User: The target is a DUF1330 domain-containing protein from Alphaproteobacteria: MHSAYLIVEIEVKDSQAYKAYTAATPAVVAKYGGEFIVRGGRVDTREGAAPAGRVVVIRFPSYEKARAFYDCEDYAALLALRLSITDSRAFIVEGAD

The starting design is an 87-residue minibinder: QSYSRSIFIFYIILQEIKELIQSGNIKTKKDIEDFIDAADKKYNLKGFIVILLYALVYAYYDDDDDDDDDYEDLLKLLERLIDVLRR

Predicted starting complex, target first:
């Protein structure tokens, strides 16, 4: 069973409302065994276009857990908030471990 | 489009807060906090919904620095969020 990673590139359009998203999201992430391993840290772009905004990487214990988190009822409200106040792209990728 | 129970309840609560602000029945941060507590009892909210509601309020009512016009920005956010939830 491989870890999996939800990777999100986030251009924040409403920084006040985004604080609400960042405050509430950890509880739901933890419910699915997720761990923030990158959360808006510095980015040093070496080639190609820089990420648009913040980079967030959340490690889950499995691909199925990452998908279950993203699709769960508890995250749906947070997702609605993120979509209303950001331009972002998100994808889930399985790890090599 | 069908909503889950949690999303539907969240949607209803956002509408109620919006209406109470617009009607002048919410005047202070305490009024909103009291409403969220009452909503938790009424709907038996999941903990993350309560955290999210408080975090939204505190985004526009952080520490009391005498900002009297925060309702307009909060109302605009509520309208956008309600619109996203309808989709």
């Amino acid at each position: 069973m491989h870890s999996a990673y939800l990777i999100v590139e986030i251009e924040v359009k409403d920084s006040q409302a985004y604080k609400a998203y960042t405050a509430a999201t950890p509880a739901v992430v933890a419910k699915y065994g997720g761990e923030f391993i990158v959360r808006g840290g510095r980015v040093d772009t070496r080639e190609g276009a820089a990420p648009a905004g913040r980079v967030v990487v959340i490690r889950f214990p499995s691909y199925e857990k990452a998908r279950a988190f993203y699709d769960c009822e508890d995250y749906a409200a947070l997702l609605a908030l993120r979509l209303s106040i950001t331009d972002s792209r998100a994808f889930i990728v399985e790890g090599a471990d | 489009q069908s909503y889950s129970r949690s999303i539907f309840i969240f949607y209803i609560i956002l509408q109620e807060i919006k209406e109470l602000i617009q009607s002048g029945n919410i005047k202070t941060k305490k009024d909103i906090e009291d409403f969220i507590d009452a909503a938790d009892k009424k709907y038996n909210l999941k903990g993350f919904i309560v955290i999210l509601l408080y975090a939204l309020v505190y985004a526009y009512y952080d520490d009391d620095d005498d900002d009297d016009d925060d309702y307009e920005d909060l109302l605009k956010l509520l309208e956008r969020l309600i619109d996203v939830l309808r989709r």

Where do they meet?

Advisor: On a mostly helical, alanine-rich target surface spanning roughly D14 to K31 and E73 to I85. The binder covers it with helices 3 and 4 and the start of helix 1. Every structure and effect on binding here is computed, not measured. Each step is compared with the template, the best design so far.

User: What happens to binding if we go with V84→L?

Advisor: It is predicted to stay roughly unchanged, so V84 remains. On binder helix 4, valine touches the target's A80 and S84, while the slightly longer leucine touches only A80.

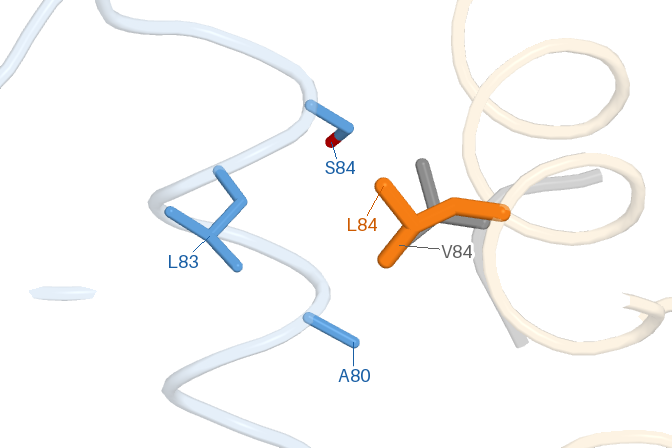
V84→L beside target A80, L83 and S84, with the old side chain gray, the new one orange and target residues blue. In every panel, a dashed line is a polar contact in that particular model; the discussion ignores those that don't recur across predictions.

User: If A59→F were adopted, would it be worth keeping?

Advisor: Not especially; predicted binding barely changes. On helix 3, alanine touches the target's Q16 and forms a backbone hydrogen bond with it. Phenylalanine trades that for packing against target K19, A20 and A23, apparently an even exchange.

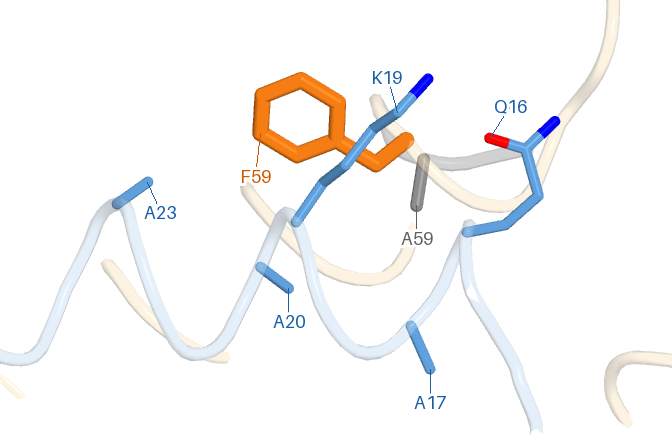
A59→F with target Q16, K19, A20 and A23.

User: Does V84→Y weaken or strengthen the association?

Advisor: It strengthens it greatly in the prediction, and joins the template. Tyrosine keeps valine's contacts with target A80 and S84 and adds L83. The ring's broader coverage probably outweighs losses elsewhere: binder K46 gives up its salt bridges to target E73 and D74, and binder L56 leaves the target's L81.

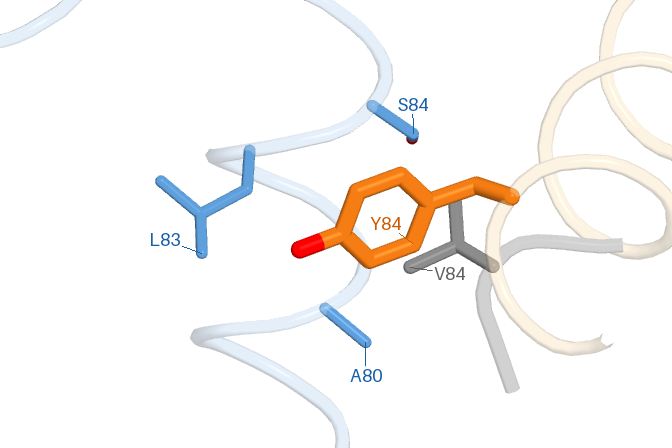
V84→Y with target A80, L83 and S84.

User: What happens with L52→N?

Advisor: Predicted binding gets much weaker, so L52 stays. This helix 3 leucine lies against target A24, A77 and L78. Asparagine holds only L78, though binder L56 regains the target's L81. A polar amide is probably a poor match for this hydrophobic patch.

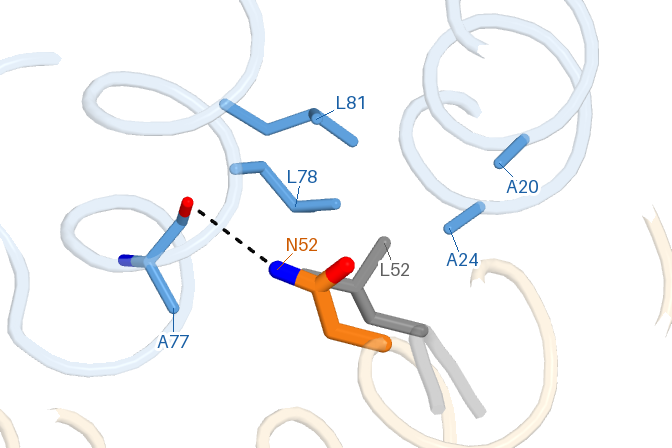
L52→N with target A24, A77 and L78.

User: Would L52→R be worth keeping?

Advisor: No, predicted binding declines sharply. Leucine's packing against target A24, A77 and L78 gives way to a complex that cannot be modelled reliably. Like asparagine, arginine presumably suffers from bringing a polar group onto a nonpolar surface.

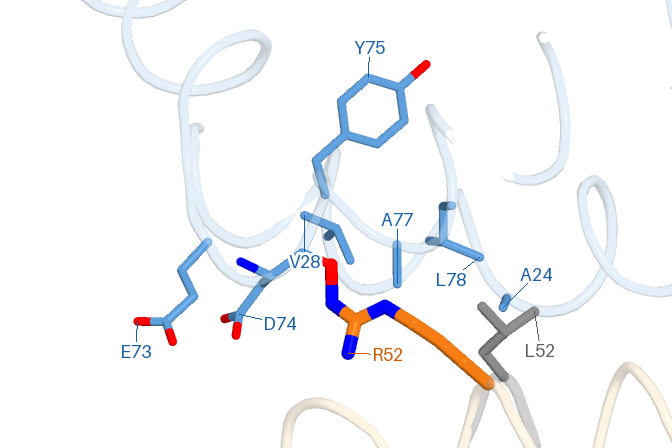
L52→R with target A24, D74, A77 and L78.

User: Does A59→H weaken or strengthen the association?

Advisor: It is predicted to weaken it greatly, so alanine stays. Histidine touches target K19 instead of Q16 and loses the backbone hydrogen bond. Binder Y60 also leaves target A17, although binder K46 recovers its salt bridges. Phenylalanine was tolerated on the earlier template, so bulk alone may not be the cause.

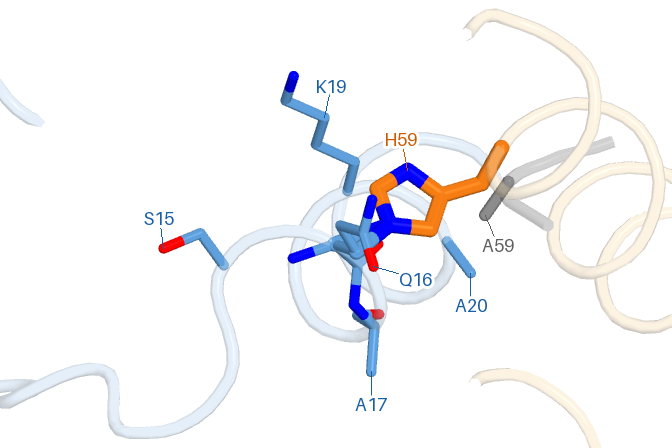
A59→H with target Q16, A17 and K19.

User: What happens if we go with L77→W?

Advisor: Modelled binding gets far weaker, and the mutation is dropped. The helix 4 leucine rests on target A17, while tryptophan yields no dependable binding pose. Its large ring may not fit there.

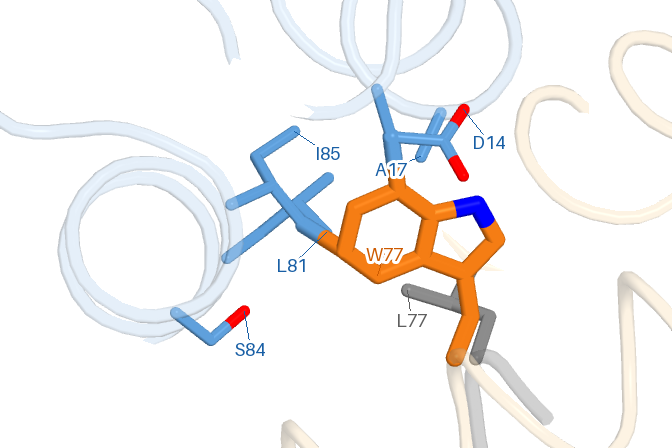
L77→W with target D14, A17, L81 and I85.

User: Would A59→M be worth adopting?

Advisor: No, predicted binding declines steeply. Methionine keeps the backbone hydrogen bond to target Q16 but shifts its packing to K19 and A20. Binder L52 loses target A24, while binder K46 regains its salt bridge to E73. The contacts don't clearly explain so large a drop.

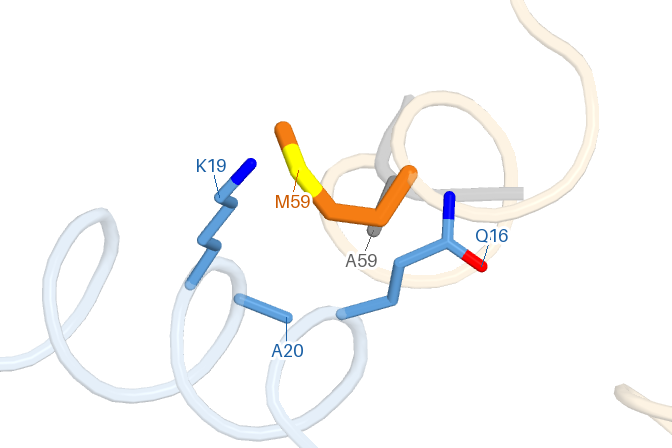
A59→M with target Q16, K19 and A20.

User: Does L77→Y weaken or strengthen the association?

Advisor: It weakens it severely in the prediction, so L77 remains. As with tryptophan, no trustworthy pose replaces leucine's contact with target A17. Together they suggest little room for an aromatic ring.

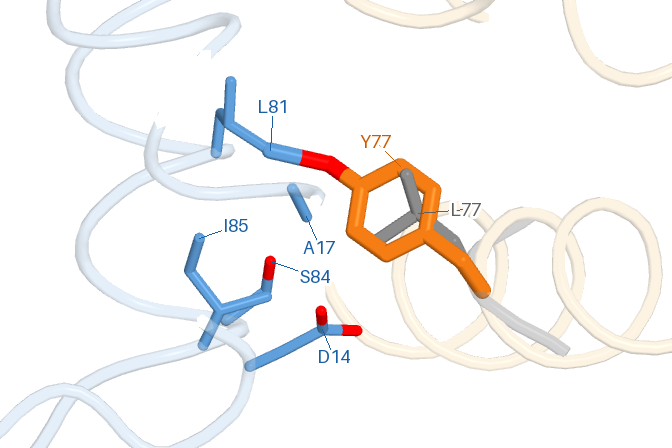
L77→Y with target D14, A17, L81 and I85.

User: What happens with L85→D?

Advisor: Binding is expected to get much weaker, so leucine stays. It only grazes target A80 from helix 4, yet with aspartate the binder cannot be placed reliably. That light contact hardly explains the result; a charge here might disturb the binder's own packing.

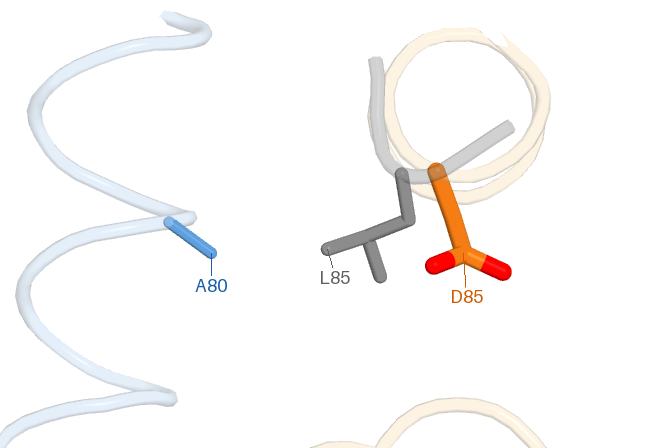
L85→D with target A80.

User: If the binder's L81→Y were adopted, would it be worth keeping?

Advisor: Yes, predicted binding improves, and it enters the template. The helix 4 leucine touches the target's A80 and L81. Tyrosine keeps these, reaches target A77 and hydrogen-bonds to its backbone, plausibly anchoring the ring.

Elsewhere, binder K46 regains its salt bridge to target D74 but approaches the like-charged K31. Binder F48 loses target A27 and K31, and binder L52 loses A77.

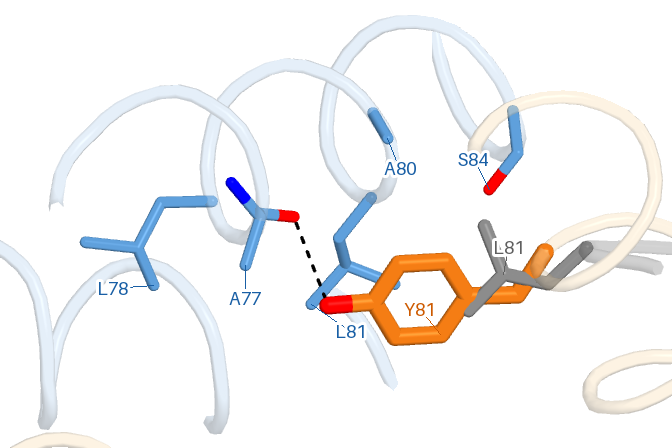
L81→Y with target A77, A80 and L81.

User: Does the binder's S23→A weaken or strengthen the association?

Advisor: Neither, according to the prediction, so serine stays. This helix 1 position makes no lasting target contact with either side chain.

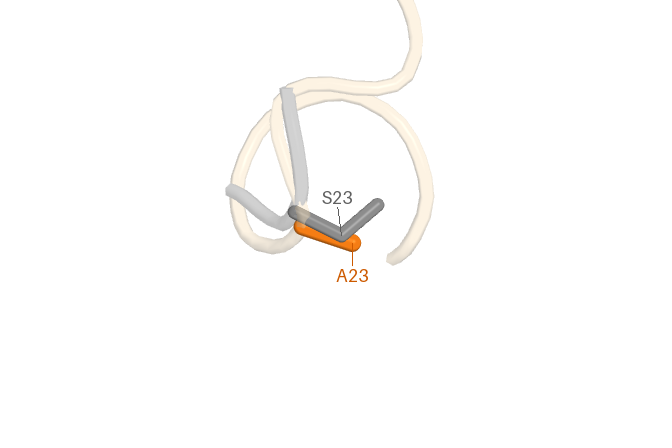
S23→A, with no target residue near enough to draw.

User: What happens if we go with S4→F?

Advisor: Predicted binding improves, and F4 joins the template. In the binder's N-terminal loop, serine touches and hydrogen-bonds to target E73, whereas phenylalanine has no persistent target contact. Binder Y60 gains packing on target Q16, but binder A59 loses its hold on Q16 and binder I7 leaves target A77. These contacts leave the gain unexplained.

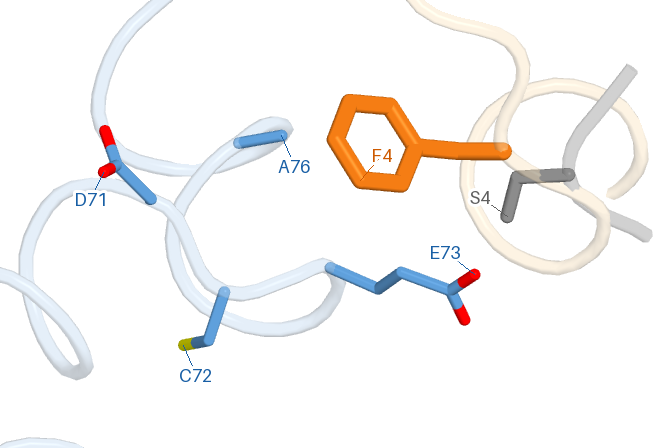
S4→F with target D71, C72, E73 and A76.

User: Would F48→Y be worth keeping?

Advisor: No, modelled binding declines sharply. On helix 3, phenylalanine packs against target V28, D74 and L78. Tyrosine adds a hydrogen bond to D74's backbone but loses L78, and binder K46 stops packing against D74. Binder I7 and A59 recover their contacts, evidently without compensating. Accommodating the hydroxyl may pull the ring from its hydrophobic seat.

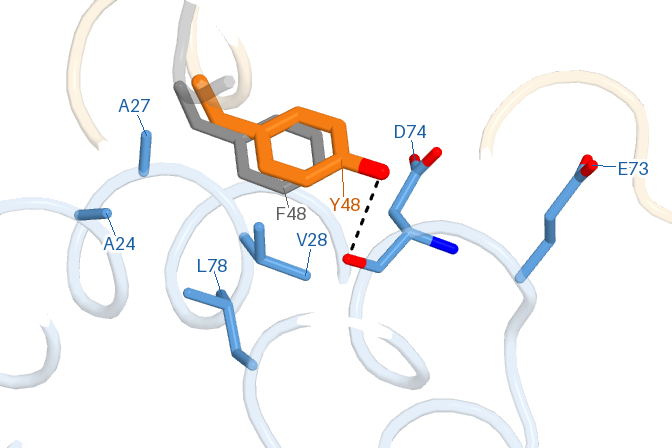
F48→Y with target V28, D74 and L78.

User: Does Y81→V weaken or strengthen the association?

Advisor: It is predicted to weaken it greatly, so tyrosine stays. Valine touches only the target's S84, giving up its A80 and L81 and the hydrogen bond to A77. Binder F48 also loses target L78, binder K46 shifts toward target E73, and binder Y3 picks up target A76. Valine is probably too short to fill this space.

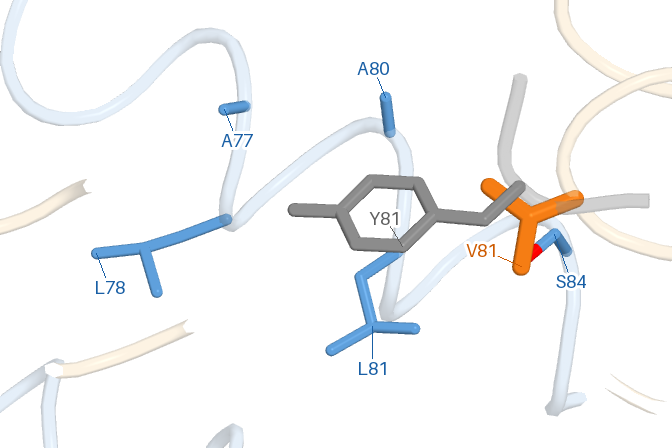
Y81→V with target A77, A80, L81 and S84.

User: What happens with F4→N?

Advisor: Predicted binding gets weaker, so F4 stays. Asparagine touches target E73, where phenylalanine has no stable contact. Binder A59 also regains target Q16, and binder Y60 hydrogen-bonds to target D14. Both polar residues tried here touch the target yet trail phenylalanine, for reasons the contacts don't reveal.

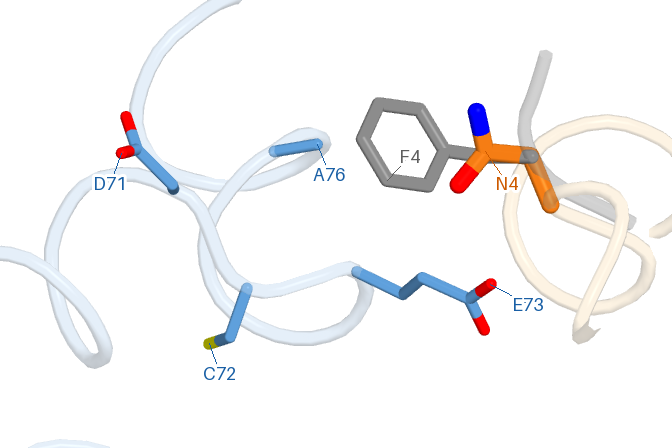
F4→N with target D71, C72, E73 and A76.

User: Which design comes out best?

Advisor: The one carrying S4→F + L81→Y + V84→Y. It has a confidently modelled interface and far better predicted binding than the start.

Its sequence is: QSYFRSIFIFYIILQEIKELIQSGNIKTKKDIEDFIDAADKKYNLKGFIVILLYALVYAYYDDDDDDDDDYEDLLKLLERYIDYLRR

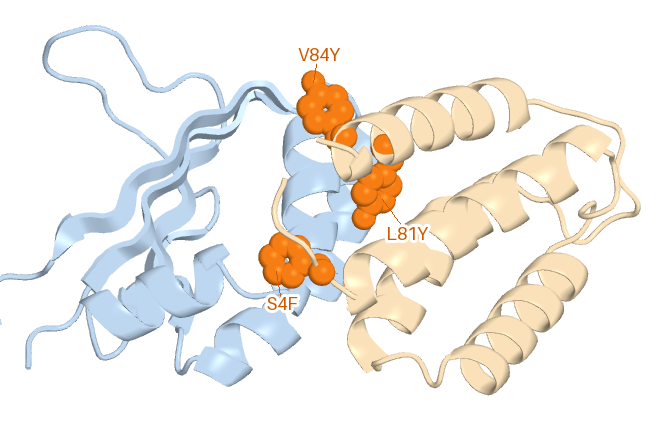
The final complex, with the target pale blue, the binder pale orange and side chains that differ from the start as orange spheres.

User: What does this target want from a binder?

Advisor: The predictions favor hydrophobic coverage of its small alanines and nearby leucines. On binder helix 3, that means F48 against target V28 and L78, and L52 against target A20, A24 and L78, supported by binder I51, A55 and L56.

On helix 4, they favor leucine at 77 and 85 and tyrosine at 81 and 84. Y81 hydrogen-bonds to the backbone of target A77, while Y84 covers target A80, L83 and S84. Phenylalanine is also preferred at binder position 4, though the reason is unclear.

They argue against polar or charged residues at binder position 52, tyrosine at 48, histidine or methionine at 59, large aromatics at 77, valine at 81 and aspartate at 85. An added hydrogen bond or salt bridge does not by itself predict better binding here, especially when hydrophobic packing is lost.